# Mutating an antibody Fv against the lectin domain of beta-galactosidase 13

The target was the SUEL-type lectin domain of Arabidopsis thaliana beta-galactosidase 13: DDVHLTANLKCSGTKKISAVEFASFGNPNGTCGNFTLGSCNAPVSKKVVEKYCLGKAECVIPVNKSTFEQDKKDSCPKVEKKLAVQVKCG

The starting binder was an antibody Fv: VH: EVQLVQSGAEVKKPGESLKISCKGSGYSSTVTIDGWVRQMPGKGLEWMGMIFLNVGTEYYSEKFKVQVTISADKSISTAYLQWSSLKASDTAMYYCARDVLSEEPDETYWGQGTLVTVSS VL: DIVMTQTPLSLSVTPGQPASISCRSSQSLLNSDGYNKLHWYLQKPGQSPQLLIYEASNRFSGVPDRFSGSGSGTDFTLKISRVEAEDVGVYYCMQDRFPEETFGQGTKVEIK

Backbone model:
């Protein structure tokens, strides 16, 4: 995986990430506020993002298979993977 | 059967380095996170930090941030806790606790503990 | 940091009687998936901590049904309906909603 690809999330002011409203590593659809799952979704995407980000003002998530999947368990090997994340700050 | 096996007890002198290990087996392929927990004699459990085994990203409790290093070798499902210079106050039992993330409720497994004794 | 407060810190129980332990967190442990990320562990003398209750109210495999957990948000309770000799040890609540996982101070349960 590309170790240079990251997702950077940051809350303004003194706020911290209070919830992960959407997270999908795979082929999610839509744009901010309107994300939906695609046909391919790493099942633990939300839990992984929560472990990186909840309670923090800022978090950096590596966007790669190693972060979201075990190497042997890629059920969508022909899909170019991306990460969509939406958080709530509070 | 899931097992976490920690390295054996250590008796060290102040100023010495130490690296203890926690090797896991028996769980299905998934995202795993290894945490380290200290228990000083007669005291409660203190979370020290964690590492995402697959990628090596570390996160430390502020109390332990500069005192220890957590590392991993994912090829053998092993996490490490390391001191560069031990102090007598590091005498404690050290547990690894490993989270196995899944679509179901997460499962956490504990190692048997590694007793570290630091005395002159 | 999340502060986890257990009460009482020590509990002496006559065999066969109920016991109740409270855990309060400084922030809500109710996650957006609807589950409380609050867990109960028992550390028996000389042993590693062992999971009893996960996500506030679910008994872990093999845990007797005399153990039950309840609560949501910031206030949680572990109950033992009839304390037995094998239940002696220190009980900890633990949160893993936030990355810096946190234990309560522990409640030592003894048989009197």
């Amino acid at each position: 995986d590309d170790v240079h690809l990251t997702a950077n999330l940051k809350c303004s002011g003194t706020k911290k990430i209070s919830a992960v409203e959407f997270a999908s590593f795979g082929n999610p659809n839509g744009t901010c506020g309107n994300f939906t799952l695609g046909s391919c979704n790493a099942p633990v995407s939300k839990k992984v993002v929560e472990k990186y980000c909840l309670g923090k003002a800022e978090c950096v998530i590596p966007v790669n298979k190693s972060t979201f999947e075990q190497d042997k368990k890629d059920s969508c090997p022909k899909v170019e993977k991306k990460l969509a994340v939406q958080v709530k700050c509070g | 059967e899931v097992q976490l096996v920690q390295s054996g007890a250590e008796v060290k002198k102040p100023g010495e380095s130490l690296k203890i290990s926690c090797k896991g087996s028996g769980y299905s392929s998934t995202v795993t996170i290894d945490g380290w927990v200290r228990q000083m004699p007669g005291k409660g459990l203190e979370w020290m930090g964690m590492i995402f085994l697959n990628v090596g990203t570390e996160y430390y409790s502020e109390k332990f941030k500069v005192q220890v290093t957590i590392s991993a070798d994912k090829s053998i499902s092993t996490a490490y806790l390391q001191w560069s210079s031990l102090k007598a106050s590091d005498t404690a039992m050290y547990y690894c606790a490993r989270d196995v993330l899944s679509e179901e409720p997460d499962e956490t497994y504990w190692g048997q503990g590694t007793l570290v004794t630091v005395s002159s | 940091d999340i502060v986890m407060t257990q009460t009482p810190l020590s509990l002496s129980v006559t065999p066969g009687q109920p016991a109740s332990i409270s855990c309060r967190s400084s922030q809500s442990l109710l996650n957006s998936d609807g589950y409380n990320k609050l867990h109960w562990y028992l550390q028996k003398p000389g042993q590693s901590p062992q999971l009893l209750i996960y996500e506030a109210s679910n008994r872990f495999s093999g845990v007797p049904d005399r153990f039950s957990g309840s609560g949501s948000g910031t206030d949680f309770t572990l109950k033992i309906s009839r304390v037995e000799a094998e239940d002696v040890g220190v009980y900890y609540c633990m949160q893993d909603r936030f990355p810096e996982e946190t234990f309560g101070q522990g409640t030592k349960v003894e048989i009197k």

All structures and binding outcomes here were computed, not measured. Binder residues carry HC (heavy chain) or LC (light chain) and are numbered sequentially along each chain; unprefixed residues belong to the target.

The site centred on a helix bearing K46, K47, E50, K51 and Y52. Initially, HC D106 formed a salt bridge with K47, while HC D99 and LC E101 paired with K51. The light chain covered the L54–K56 loop, and the heavy chain reached V44, V48 and the stretch from S66 to Q70. This design was the first baseline.

## HC N54→R and LC P99→R

This variant was predicted to associate more readily than the start and became the baseline. HC R54 traded a hydrogen bond to Q70 for packing against S66, a bond to the E69 backbone and a salt bridge with D71. LC R99 lost proline's contact with L54 but bonded to the Y52 backbone, despite lying against positively charged K56. Arginine's reach may have helped at either position.

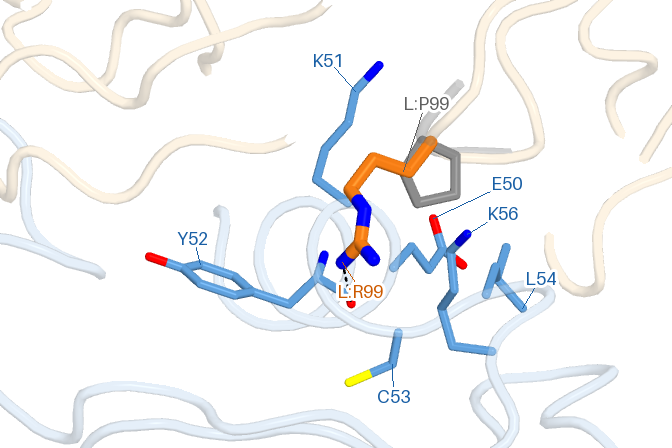
LC P99→R, with the old side chain gray, the new one orange and target residues including Y52, L54 and K56 blue. In every panel, a dashed line is a polar contact in that particular model; the text goes by what most predictions agree on, which may be fewer bonds.

## HC R54→Y, HC D106→V and LC S32→V

With these mutations, modelled binding was looser than the baseline's. HC Y54 and HC V106 found no stable partners, giving up the salt bridges to D71 and K47. LC V32 lacked the hydroxyl for serine's hydrogen bonds to K46 and the V20 backbone. Any of these polar losses could have contributed.

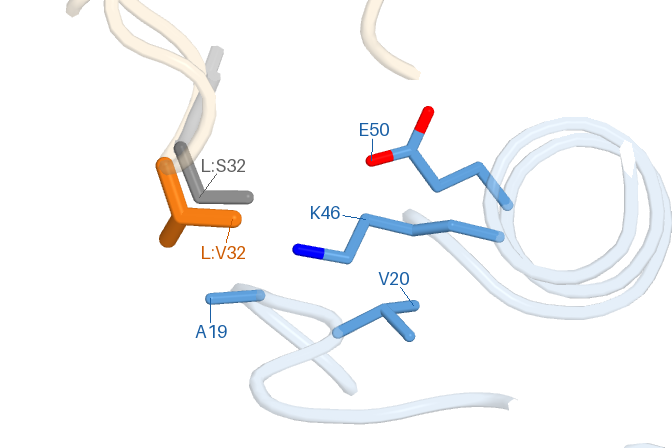
LC S32→V beside A19, V20, K46 and E50.

## HC V31→N

Against the baseline, this mutation was predicted to make a poorer binder. Valine had rested against Q70, whereas asparagine hydrogen-bonded to the T67 and E69 backbones and, through its own backbone, to D71. A polar group must shed water to enter an interface, and the new bonds perhaps failed to repay that cost.

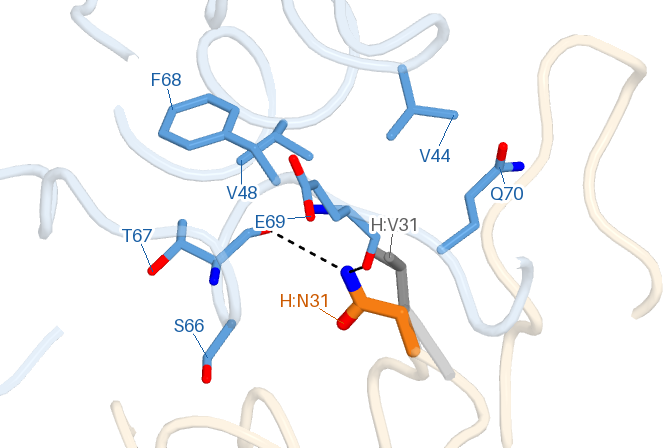
HC V31→N among V44, V48 and S66 through Q70.

## HC M50→W, HC V55→L and LC F98→S

This variant was expected to associate far less readily than the baseline. Previously, HC M50 had grazed K51, HC V55 had lain against P62 and S66, and LC F98 had covered L54 and G55. The new complex could not be modelled reliably, so crowding by the larger residues and loss of aromatic packing remained guesses.

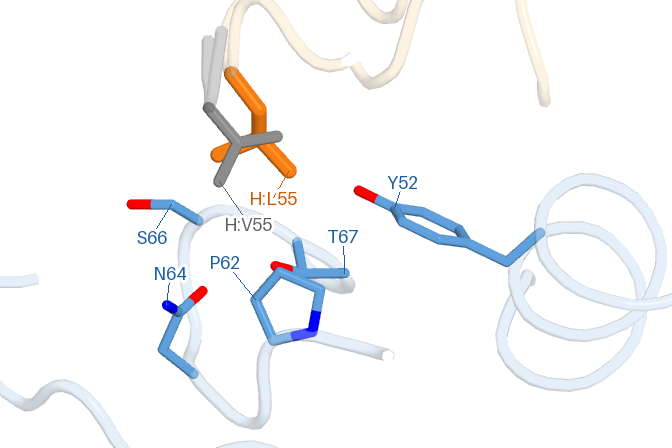
HC V55→L near Y52, P62, S66 and T67.

## HC T57→Y, LC N31→I and LC R99→F

Computed binding was looser than the baseline's. HC Y57 touched Y52 and P62 but lost threonine's hydrogen bond to Y52, and LC I31 lost the bond to E50. LC F99 gave up bonding to the Y52 backbone, instead making a main-chain bond with L54 and lying against G55 and K56. Added hydrophobic bulk apparently did not compensate for the polar contacts.

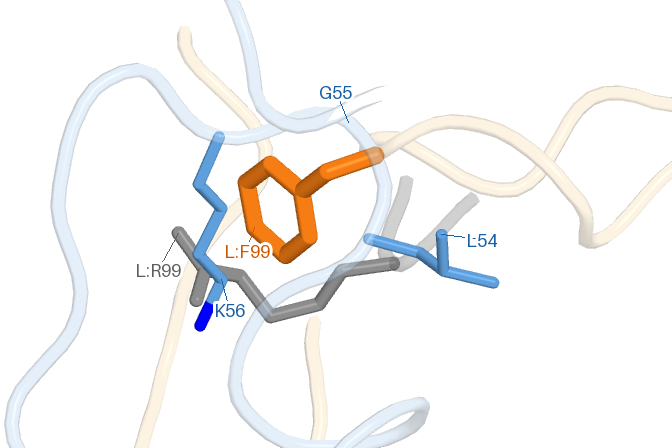
LC R99→F near L54, G55 and K56, with the old binder laid onto the new pose.

## LC F98→Q

The prediction was that this mutation probably made a poorer binder than the baseline. Glutamine kept the contact with G55 but lost L54, whose hydrophobic side chain plausibly suited phenylalanine better. Elsewhere, HC T57 lost its bond to Y52 and LC D96 gained a salt bridge with K51.

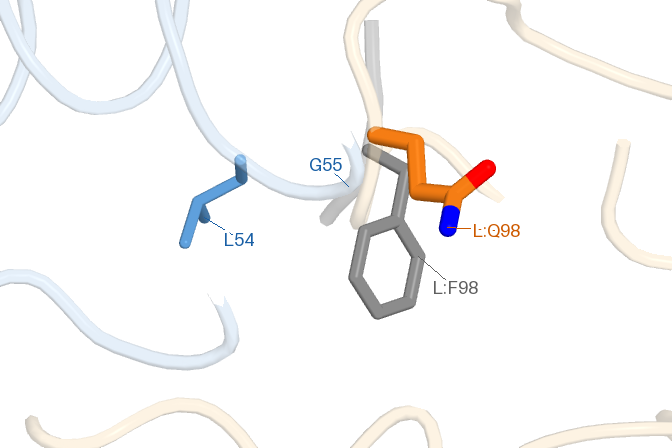
LC F98→Q beside L54 and G55.

## HC I33→D, HC F52→Y and HC D106→W

This variant was predicted to associate far less readily than the baseline. HC I33 and HC F52 had both pressed against K51, the latter also against Y52, and HC D106 had paired with K47. Disturbing so much of the contact with the central helix may have been costly, but no trustworthy structure emerged to test that idea.

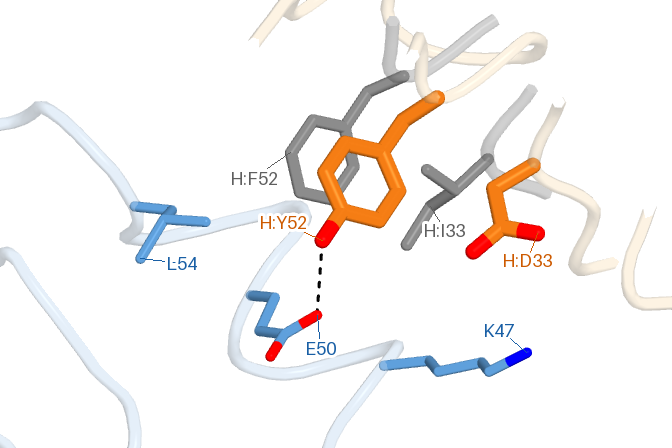
HC F52→Y and HC I33→D with K47, E50 and L54, the old binder laid onto the new pose.

## HC E104→W

In the model, this variant bound much like the baseline and was not kept. Both residues hydrogen-bonded to K47 through their own backbone, which likely explained why such different side chains were interchangeable.

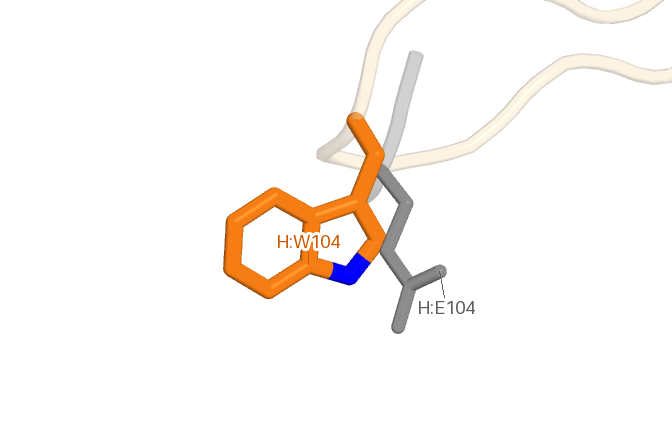
HC E104→W, with no target residue close enough to draw.

## HC R54→S and LC F98→Q

Against the baseline, this pair was predicted to leave binding about unchanged, and it was set aside. HC S54 bonded to the S66 backbone in place of arginine's contacts with E69 and D71. LC Q98 again lost L54, while HC S29 gained contact with K72 and K73. Either the glutamine's cost was small or the heavy-chain rearrangement offset it.

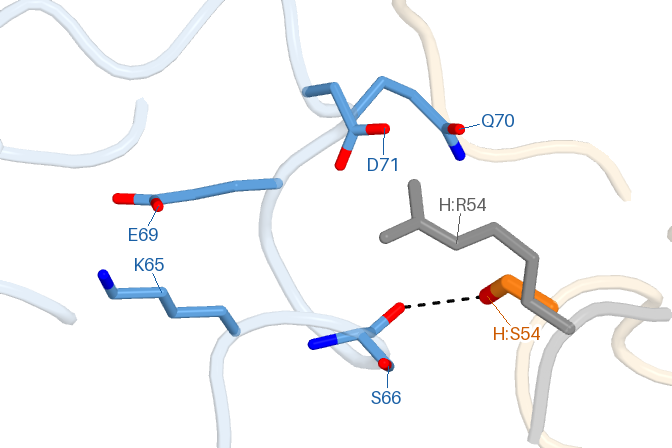
HC R54→S near S66, E69, Q70 and D71.

## HC R54→S and LC S32→T

This variant was computed to associate about as readily as the baseline, which stayed. HC S54 again bonded to the S66 backbone, and LC T32 kept the hydrogen bond to K46 while losing that to V20. Threonine's hydroxyl seemed an adequate substitute, and the salt bridge to D71 appeared dispensable.

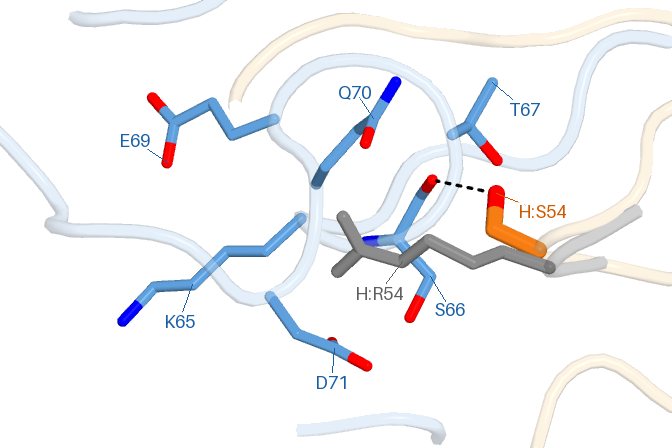
HC R54→S beside K65, S66, T67 and E69 through D71.

## HC T30→G, HC S102→T and LC E101→Y

These mutations gave tighter predicted binding, and all were carried into a new baseline. HC G30 gave up threonine's contacts with D71, while neighbouring HC V31 regained its starting contacts with V48 and F68. HC T102 preserved the backbone bond to K47. LC Y101 only brushed K51, where glutamate had formed a salt bridge. Glycine may have let the loop settle onto the hydrophobic patch, although no mutation was tested alone.

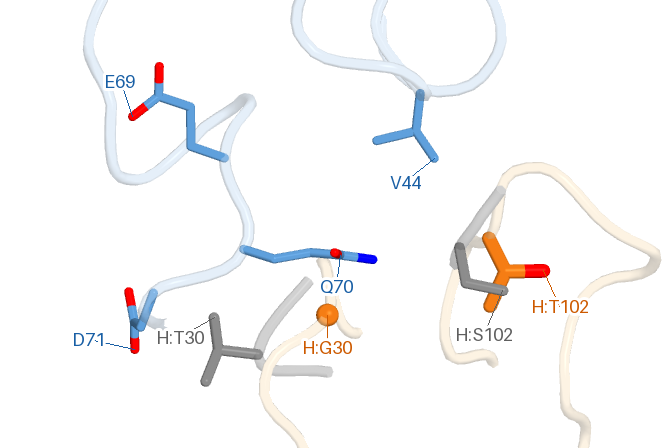
HC T30→G and HC S102→T with V44, E69, Q70 and D71.

## HC T57→I and LC F98→R

Against the new baseline, this pair probably made a poorer binder, according to the prediction. HC I57 touched Y52 and P62 but had no hydroxyl to bond with Y52. LC R98 kept contact with S18 and L54 and bonded to the S18 backbone, but left G55. Either loss might have mattered.

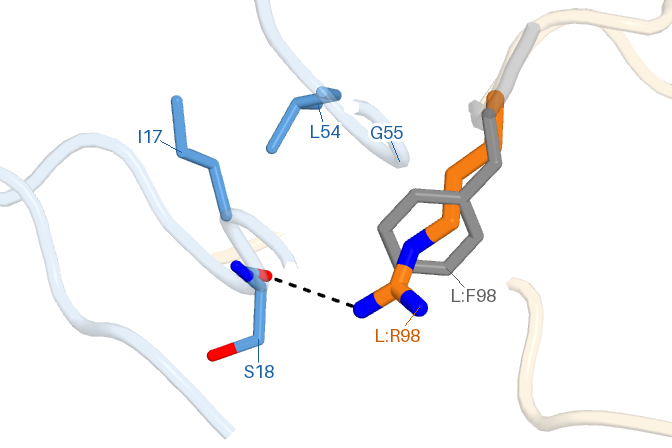
LC F98→R near I17, S18, L54 and G55.

## HC S29→T, LC S32→Q and LC R99→D

This variant was expected to associate far less readily than the baseline. HC T29 kept its main-chain bond with D71, but LC Q32 left K46 for S18, A19 and K88. LC D99 lost the contacts with Y52, L54 and K56, pairing with K16 instead. HC R54 also lost contacts, suggesting a wider shift: an acid placed near K56 did not simply pair with it.

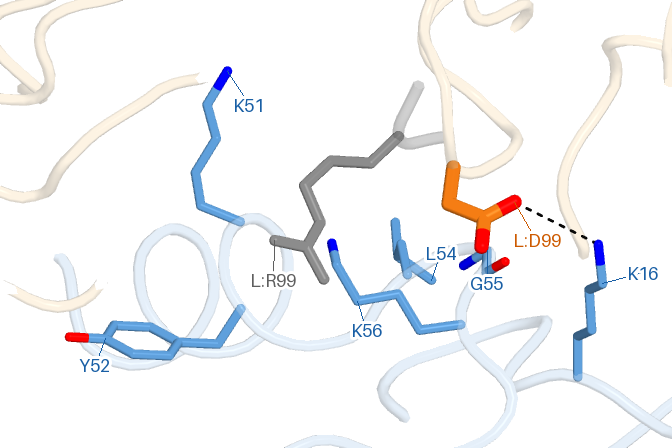
LC R99→D with K16, Y52, G55 and K56.

## HC T102→G and LC R99→T

Modelled binding was looser than the baseline's. HC G102 retained the backbone bond to K47, and LC T99 bonded to the K51 and L54 backbones while losing Y52. These local changes explained little, though elsewhere HC R54 lost its interactions with E69 and D71.

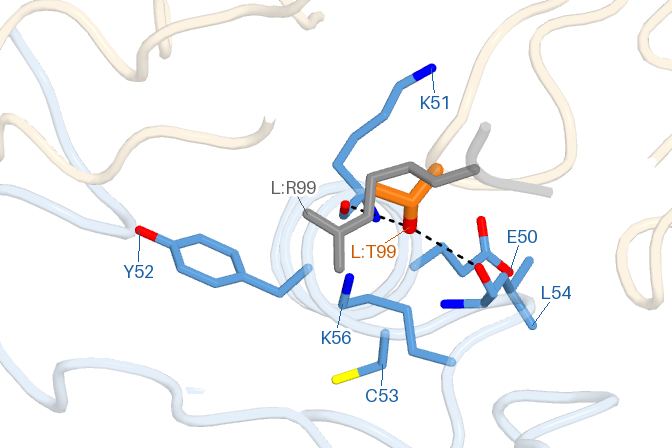
LC R99→T beside K51, Y52, L54 and K56.

## LC R99→P

Against the baseline, this reversion was predicted to leave binding essentially unchanged, so arginine stayed. Proline lay against L54 and K56, giving up hydrogen bonds to Y52 and L54 but also removing a positive charge beside K56. Those effects may have cancelled.

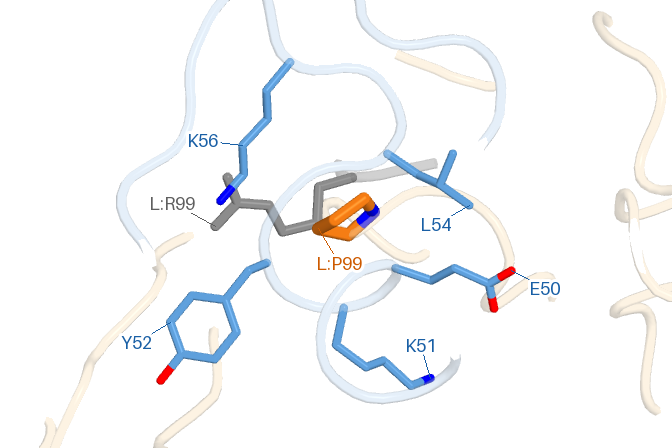
LC R99→P near Y52, L54 and K56.

## HC R54→S

This variant was computed to associate about as readily as the baseline and was not adopted. Serine replaced arginine's contacts with S66, E69 and D71 by a hydrogen bond to D71, and HC K74 took up a salt bridge there. A small polar residue apparently sufficed.

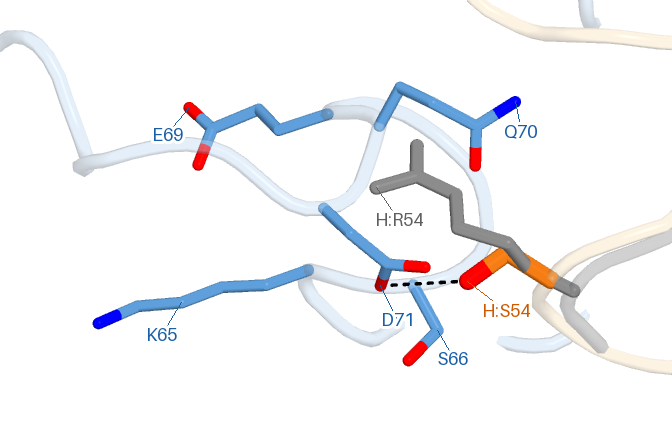
HC R54→S with S66, E69, Q70 and D71.

## HC D99→E

This mutation was predicted to bind the target more tightly, and the variant became the baseline. The aspartate, paired with K51 at the start, had by now only marginal contact with it. Glutamate, longer by a methylene group, restored the salt bridge, while LC D96 switched from a salt bridge to a backbone hydrogen bond with K51. Since the charge was unchanged, reach was the likely benefit.

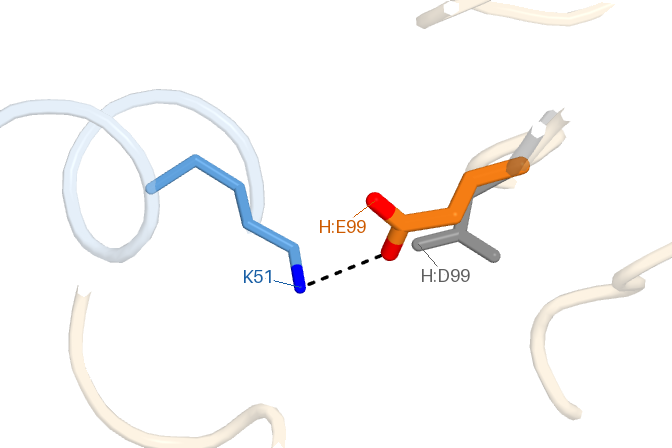
HC D99→E beside K51.

## HC T57→S, HC T102→R and LC R99→P

Against that baseline, these mutations were predicted to make a poorer binder. HC S57 and HC R102 preserved the contacts with Y52 and K47 respectively, while LC P99 exchanged hydrogen bonds for packing against K51 and L54. Elsewhere, HC V31 lost V44, and HC R54 lost contacts with S66 and Q70. The contacts did not single out a cause.

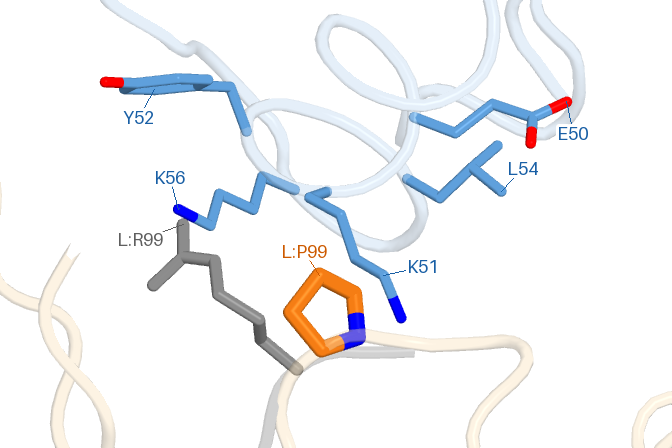
LC R99→P with K51, Y52, L54 and K56.

## The resulting design

The best design came from the HC D99→E variant: VH: EVQLVQSGAEVKKPGESLKISCKGSGYSSGVTIDGWVRQMPGKGLEWMGMIFLRVGTEYYSEKFKVQVTISADKSISTAYLQWSSLKASDTAMYYCAREVLTEEPDETYWGQGTLVTVSS VL: DIVMTQTPLSLSVTPGQPASISCRSSQSLLNSDGYNKLHWYLQKPGQSPQLLIYEASNRFSGVPDRFSGSGSGTDFTLKISRVEAEDVGVYYCMQDRFREYTFGQGTKVEIK

It carried HC T30→G, HC N54→R, HC D99→E, HC S102→T, LC P99→R and LC E101→Y. Its interface was confidently modelled, and its predicted binding was far better than the start's.

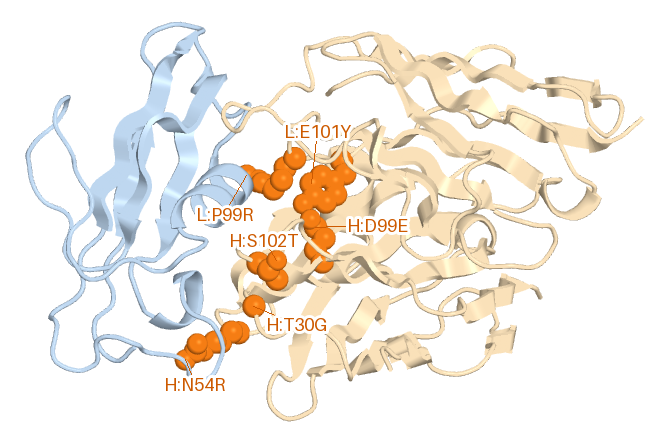
The whole final complex, with the target pale blue, the binder pale orange and side chains that differ from the start as orange spheres.

## What the predictions favored

The predictions favored acids that reached the central helix's lysines: glutamate at HC 99 for K51, the only gain isolated to a single mutation, and aspartate at HC 106 for K47. Hydrophobic side chains surrounded them, with HC V31 on V44, V48 and F68, HC I33, HC F52 and HC L101 along the helix, HC V55 on P62, and LC F98 on L54 and G55. Small hydrogen-bonding residues appeared to suit HC 57, LC 31 and LC 32, facing Y52, E50 and K46 respectively.

Other positions were more forgiving: HC 54 accepted arginine or serine, LC 99 arginine or proline, and HC 104 even tryptophan. The predictions argued against asparagine at HC 31 and, less firmly, against replacing LC F98. On the evidence of combined mutations, they also disfavored swapping polar partners for hydrophobic bulk, placing an acid at LC 99, or remodelling several packed positions at once.